# Side-chain replacements in a minibinder against a PH domain-containing protein

The target is a PH domain-containing protein from leotiomyceta, or possibly one domain of it.

Target sequence: MSAQQQSLTDWVKQLNHAIFYQPNDEVAINTINEQVDPSLIVKINHSVYSYEQFKAGIQYTRGSGVMTLDSVSEILQWDDTEKRGGAVAHITKFTSKAKMTGNESKKTSVIISTVKWIGGQRKLTELTEVEVE

Starting binder: DLNKLLREIMKELMQVMEDFFVAIDNDDDDEEELEEAIRKAKKVFERYVSALDDDGDDEDKEIAKFIYDLFYRDLKEAVRRKKKKR

This is the structural model for those sequences.
Amino acid sequence: MSAQQQSLTDWVKQLNHAIFYQPNDEVAINTINEQVDPSLIVKINHSVYSYEQFKAGIQYTRGSGVMTLDSVSEILQWDDTEKRGGAVAHITKFTSKAKMTGNESKKTSVIISTVKWIGGQRKLTELTEVEVE
Amino acid sequence: DLNKLLREIMKELMQVMEDFFVAIDNDDDDEEELEEAIRKAKKVFERYVSALDDDGDDEDKEIAKFIYDLFYRDLKEAVRRKKKKR
Repeated sequence: MSAQQQSLTDWVKQLNHAIFYQPNDEVAINTINEQVDPSLIVKINHSVYSYEQFKAGIQYTRGSGVMTLDSVSEILQWDDTEKRGGAVAHITKFTSKAKMTGNESKKTSVIISTVKWIGGQRKLTELTEVEVE
Repeated sequence: DLNKLLREIMKELMQVMEDFFVAIDNDDDDEEELEEAIRKAKKVFERYVSALDDDGDDEDKEIAKFIYDLFYRDLKEAVRRKKKKR
């Protein structure tokens, strides 16, 4: 059915799966092109990244390693007035494995995603993350 | 096309990284191998930036530098982890 019937949390989970966890690099990049707005600002701990840095960083991360989602839980969801966009807070646990060495790093992240209705669809416009190893 | 150029650079940088890990697995000269990997990566980066200088803008050069910084960080971390295993 239409994207308006999918919960915002489920939409964000699907977005994150397409970008970070599923194996097809072209799908990840196409998802960024289509469902992430170029106004995107990403904040991770003390670092701030633009849309283009995020897009390039995803290409690098997918080339150098594999991310596996170990668990994800919604903390809070807020829908805007028309329930098209809003904000979602998640806590995730994931494992990064370096392709060259097999070395693994287990990480925990709290992520706040801001979603707006732009050009007739949901688009990610902000991503703020606290990530620890 | 910036997307194609980035993929080519990524491919070359991953090859440099792979050669680096093969080399340090085989000997005790980690510092020499790190310097060689950095030198090779700088050549990749310089070729990329030179190609952009003809038709690229400042944002394209900034993104290339960002990728190089991520690569450099990963090499340094790999050496750190190997030292801890010893």

All structures and binding effects here are computed rather than measured, so they may be mistaken.

## F66→N

In the starting binder, which is the first parent, F66 on helix 3 rests against target Y49 and Q53. What happens when a small, polar asparagine replaces the ring?

Result: Predicted binding is far weaker, and the parent is kept. The variant cannot be placed reliably on the target, so its contacts are unknown. Asparagine probably offers too little nonpolar surface to cover this patch.

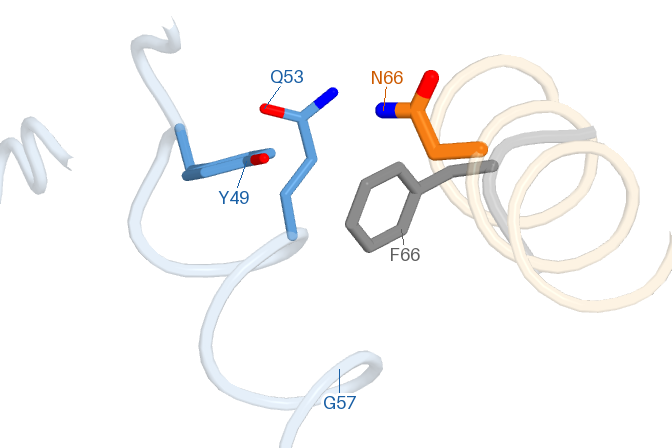
F66→N overlaid on the parent's pose, with the old side chain in gray, the new one in orange, and target Y49, Q53 and G57 in blue. Only one of the repeated predictions is pictured each time, with dashes for its possible hydrogen bonds; the text counts only contacts that most of the models share.

## L6→I

Binder L6, on helix 1, only grazes target A56 and Q59. Does it matter if its branch moves closer to the backbone, as in isoleucine?

Result: Predicted affinity rises, and this variant becomes the parent. I6 settles against both residues, while binder L2 gains contact with target E52. Since the two side chains are isomers, the benefit likely comes from shape.

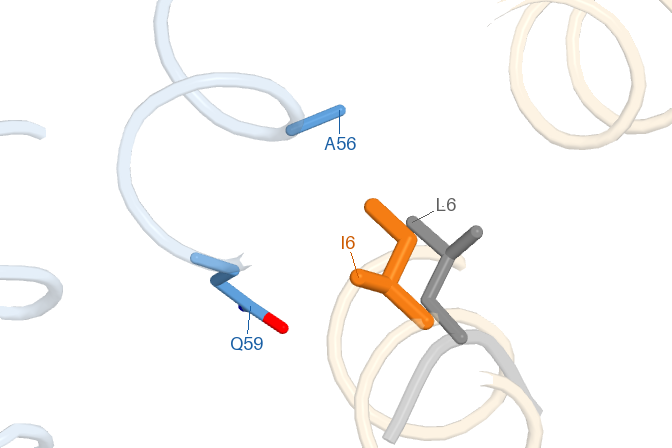
L6→I beside target A56 and Q59.

## I63→T

On helix 3, binder I63 lies against target E52 and Q53. How does threonine, smaller and more polar, fare beside them?

Result: The replacement is predicted to be very damaging and is dropped. T63 only brushes target E52 and A56, and binder L2 loses E52. Even polar residues have nonpolar carbons along their side chains, and threonine seems too short to cover them.

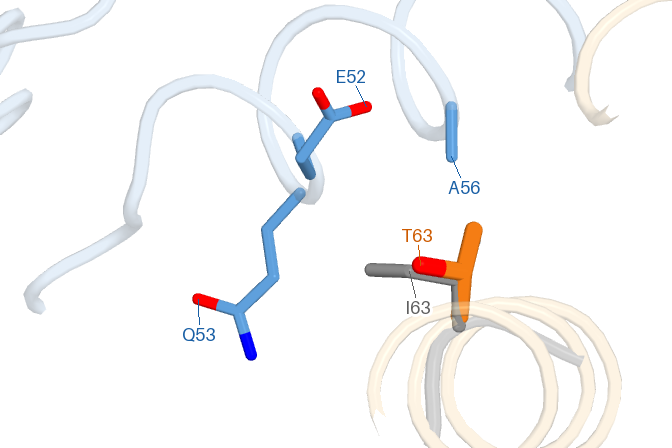
I63→T with target E52, Q53 and A56.

## D74→F

Binder D74, on helix 3, touches target Y60 and forms a hydrogen bond with it. What follows if the tyrosine meets a phenylalanine ring instead?

Result: Predicted affinity falls sharply, so D74 stays. No dependable bound arrangement emerges. Phenylalanine cannot accept the hydrogen bond and may also crowd the site, either of which could explain the loss.

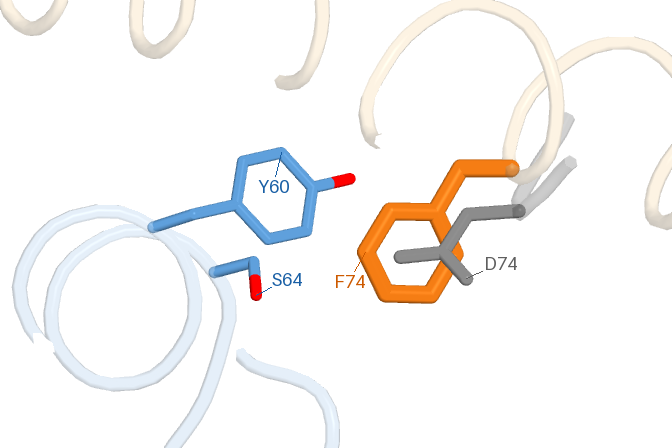
D74→F overlaid on the parent's pose, near target Y60 and S64.

## L2→Y

Near the start of helix 1, binder L2 contacts target E52. What is the effect of a larger, aromatic tyrosine?

Result: This variant is computed to be strongly unfavorable and is set aside. Y2 lies against target K55 instead of E52. The ring may not fit where leucine sits, and its new contact apparently does not compensate.

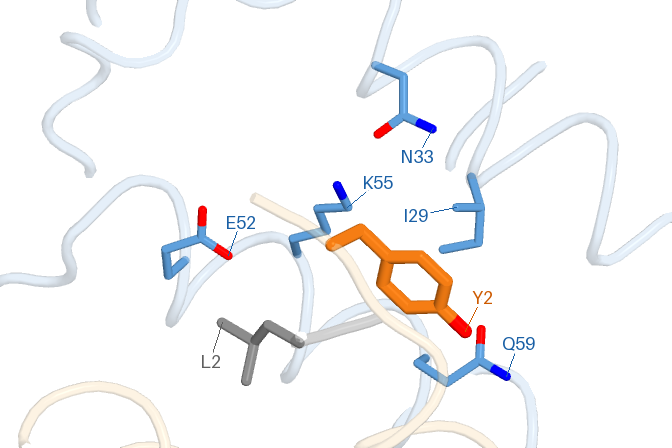
L2→Y with the parent overlaid on the variant's pose, showing target I29, N33, E52, K55 and Q59.

## E18→P

Binder E18, on helix 1, leans on target M100. How does proline behave here?

Result: Proline is expected to reduce affinity, and the parent stands. P18 has no lasting target contact, although binder N3 gains a hydrogen bond to target Q59. Proline lacks the backbone NH that a helix uses for hydrogen bonding, so local distortion may add to the cost of the lost contact.

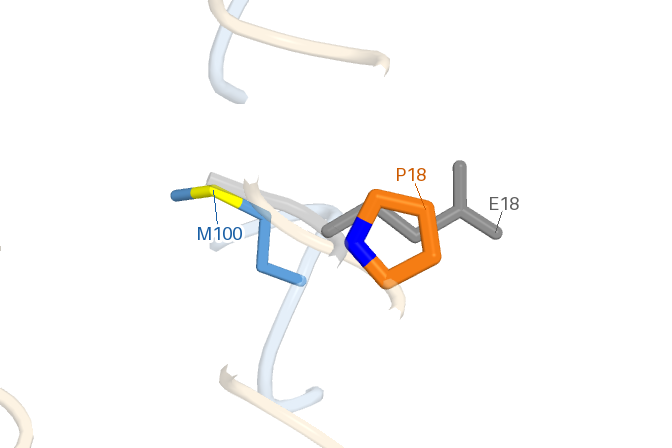
E18→P next to target M100.

## F66→L

The ring of binder F66 covers target Y49 and Q53 from helix 3. What changes with leucine, which is nonpolar but not aromatic?

Result: Predicted binding is much weaker, and F66 is retained. L66 still reaches both residues, but contacts shift elsewhere. Among the changes, binder N3 and R81 gain hydrogen bonds, while binder L2 and F21 lose target E52 and M100, respectively. Taken with the asparagine variant, this suggests that the site favors a broad, flat ring.

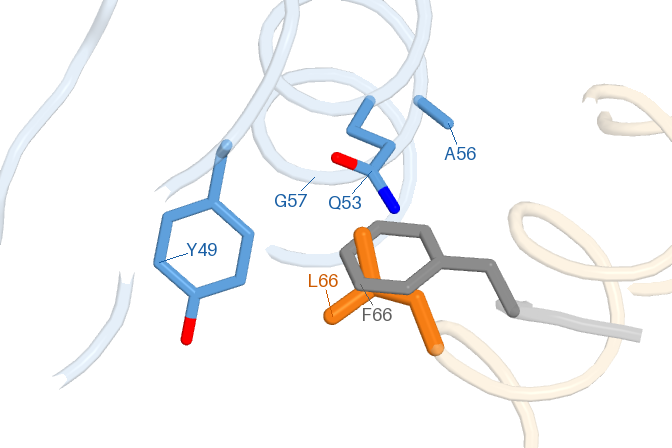
F66→L among target Y49, Q53, A56 and G57.

## L2→V

Binder L2 meets target E52 from helix 1. What does shortening it to valine do?

Result: Predicted affinity falls, leaving the parent in place. V2 makes no persistent target contact, though binder F66 picks up target A56. Both valine and tyrosine give up E52, so leucine may have the most suitable reach in this parent.

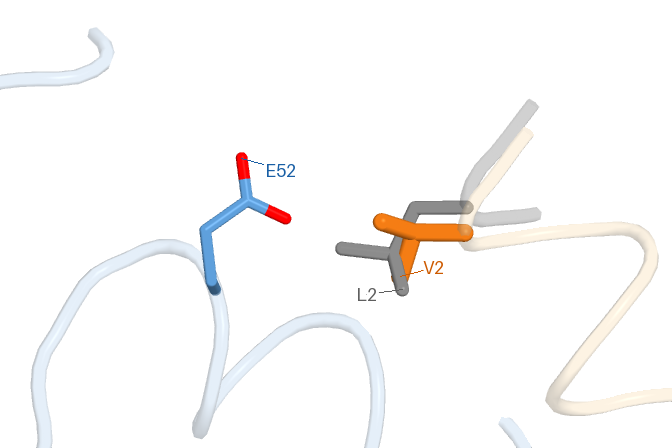
L2→V with target E52.

## F21→Y

Binder F21, on helix 1, sits against M100 and T101 in a target loop. What comes of adding a hydroxyl to its ring?

Result: The replacement is expected to enhance affinity, and it joins L6→I in the new parent. Y21 keeps T101 but leaves M100. Binder N3 gains a hydrogen bond to target Q59, binder R81 gains one to the backbone of target E104, and binder F71 engages target Y60, while binder L2 loses target E52. The hydroxyl makes no evident hydrogen bond itself, so the benefit may come from a small reseating of the binder.

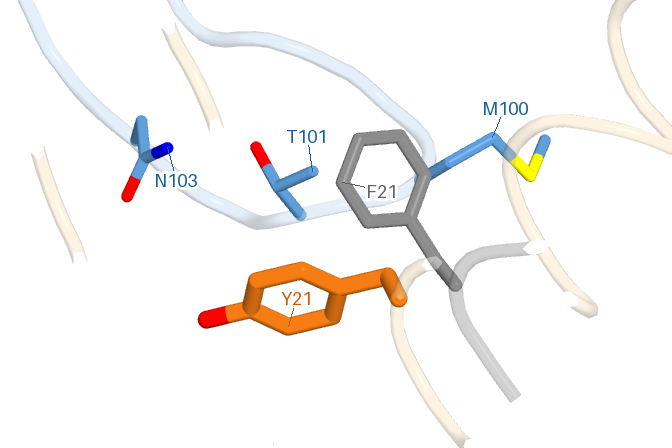
F21→Y beside target M100, T101 and N103.

## M14→I

In the new parent, binder M14 on helix 1 spans target S64 and M100. How does the shorter, branched isoleucine compare?

Result: A large drop in affinity is predicted, and M14 stays. I14 contacts target G63 instead. Other binder residues gain contacts, but binder N3 loses its bond to target Q59 and binder F71 parts from target Y60. Isoleucine probably lacks the reach and flexibility to bridge the target's helix and loop.

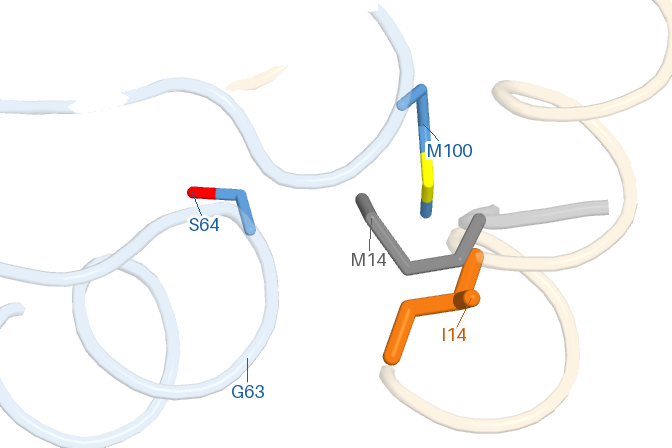
M14→I with target G63, S64 and M100.

## R81→I

Binder R81, on helix 3, touches target N103, donates a hydrogen bond to the E104 backbone and forms a salt bridge with E133. What happens with a nonpolar isoleucine?

Result: Predicted binding is weaker, so the parent is unchanged. I81 merely skims N103, and binder M14 and M17 lose target M100 as binder Y21 gains it. The likely cost is the long, charged side chain that supplies both polar interactions.

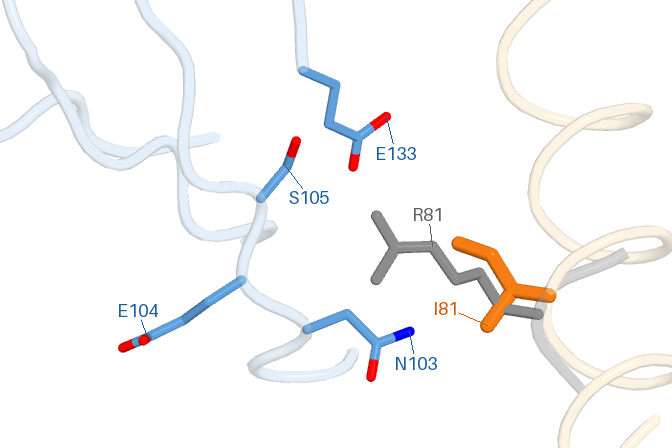
R81→I near target N103, E104, S105 and E133.

## N3→D

Binder N3, on helix 1, forms a hydrogen bond with target Q59. What does aspartate, similar in shape but negatively charged, bring?

Result: The change is computed to be unfavorable and is not kept. D3 trades the Q59 bond for a salt bridge with target K55, while binder L2 and Y21 regain target E52 and M100, respectively. The new ion pair may not repay the cost of pulling water away from two charges.

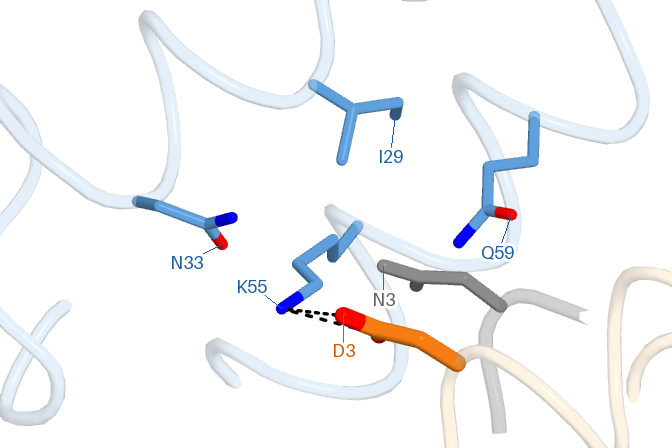
N3→D with target I29, N33, K55 and Q59.

## F71→W

From helix 3, binder F71 presses against target Y60. How does the larger ring system of tryptophan perform?

Result: Tryptophan is predicted to be damaging, and F71 remains. W71 still contacts Y60, and binder M14 now reaches it too. The contacts do not explain the decline, though the extra bulk may be awkward to accommodate.

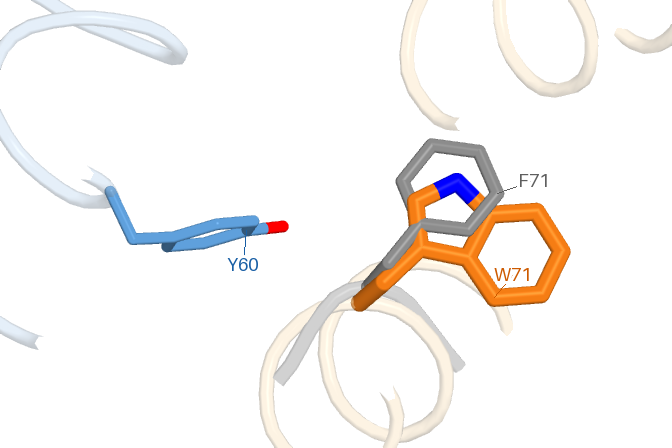
F71→W beside target Y60.

## M10→I

Binder M10, on helix 1, lies across target Y60, G63 and S64. What is the effect of isoleucine at this position?

Result: Predicted affinity is about the same, and the parent keeps M10. I10 contacts target Q59 and Y60, while binder M14 extends to Y60 and G63. That neighboring methionine may make up for some of the coverage lost.

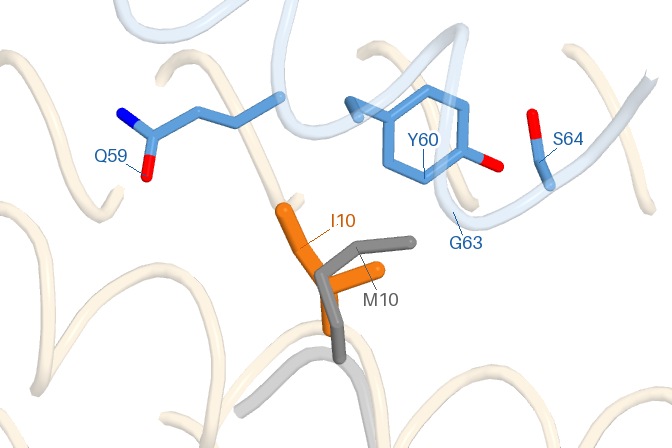
M10→I among target Q59, Y60, G63 and S64.

## M14→L

Binder M14 reaches from helix 1 to target S64 and M100. What happens with leucine, which branches farther out than isoleucine and generally suits helices better?

Result: Leucine is expected to reduce affinity greatly and is discarded. L14 holds both contacts and adds target G63. Despite gains at binder L2 and Y21, binder M10, F71 and R81 lose target G63, Y60 and N103, respectively. Both branched replacements disturb distant contacts, which suggests that methionine's flexible, unbranched chain helps the whole interface settle.

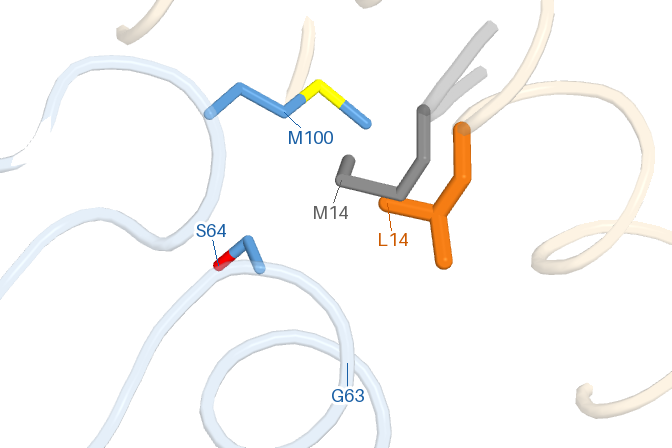
M14→L with target G63, S64 and M100.

## D1→S

Binder D1, in the loop at the N terminus, has no stable contact with the target. Does exchanging it for neutral serine matter?

Result: Predicted binding is essentially unchanged, and D1 is kept. S1 also stays clear of the target, which probably explains why the side-chain charge counts for little.

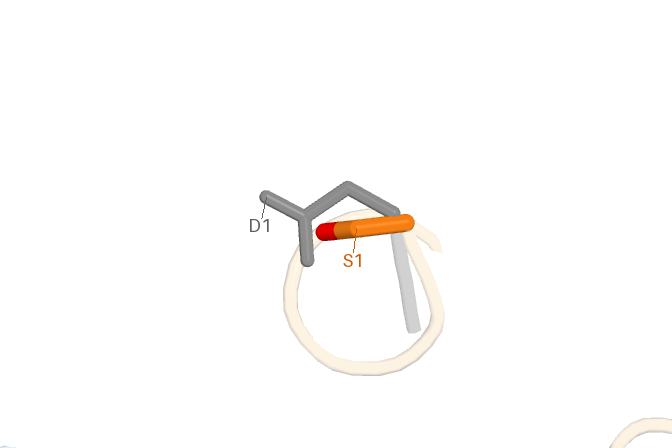
D1→S, with no target residue near enough to draw.

## I63→M

In the current parent, binder I63 on helix 3 nestles against target E52, Q53 and A56. How does an unbranched methionine compare?

Result: Methionine is predicted to be tolerated, with no clear gain, so I63 stays. M63 touches the same residues. Set beside the threonine variant, this implies that sufficient nonpolar bulk matters more here than branching.

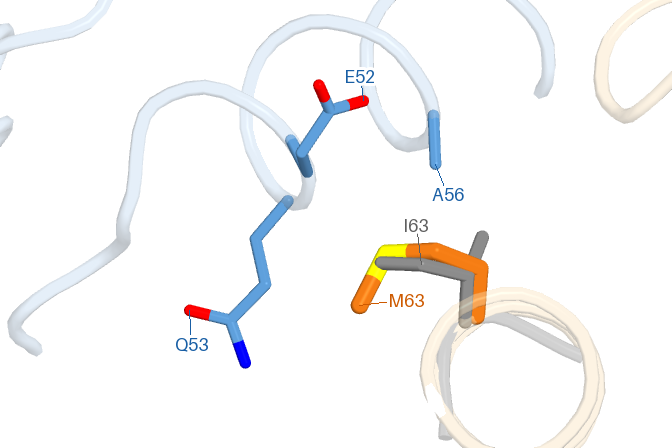
I63→M with target E52, Q53 and A56.

## The final design

The best design overall carries L6→I and F21→Y. Its predicted binding is far stronger than that of the starting binder, and its interface is modelled with confidence.

Final binder: DLNKLIREIMKELMQVMEDFYVAIDNDDDDEEELEEAIRKAKKVFERYVSALDDDGDDEDKEIAKFIYDLFYRDLKEAVRRKKKKR

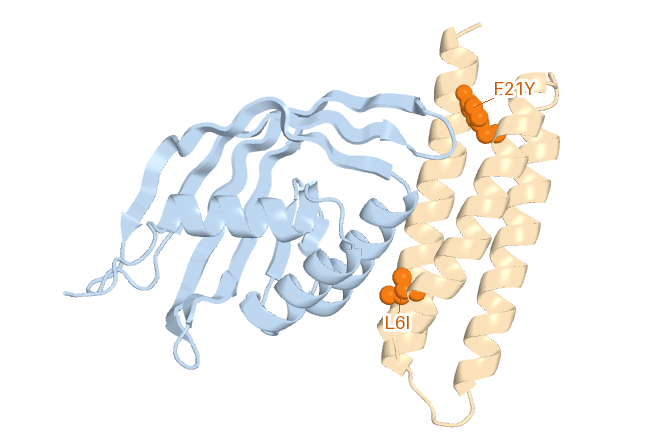
The whole final complex, with the target in pale blue, the binder in pale orange, and the side chains from L6→I and F21→Y as orange spheres.

## What this target wants from a binder

The predictions favor a largely nonpolar face on binder helices 1 and 3. Binder M10, I67, L70 and F71 surround target Y60, and binder D74 adds a hydrogen bond to it. Nearby, the favored binder residues are phenylalanine at 66 for target Y49 and Q53, isoleucine or methionine at 63, and isoleucine at 6 for target A56 and Q59. Binder position 10 accepts isoleucine as well as methionine.

Toward the target loop holding M100 and T101, the predictions prefer a flexible methionine at binder position 14 and tyrosine at 21. Binder M17 and E18 also touch this loop, although M17, like I67 and L70, is untested. At the edges, the preferred partners are binder N3 for target Q59 and binder R81 for target E133 and the E104 backbone.

The largest predicted penalties come from removing the binder's ring at 66, putting a small polar residue at 63, branching at 14, or placing an aromatic ring at 74 or 2. Valine at 2, aspartate at 3, proline at 18, tryptophan at 71 and isoleucine at 81 are also computed to be unfavorable. Keeping a residue's contacts is not enough: leucine does so at both 14 and 66, yet the predictions strongly favor the original shapes.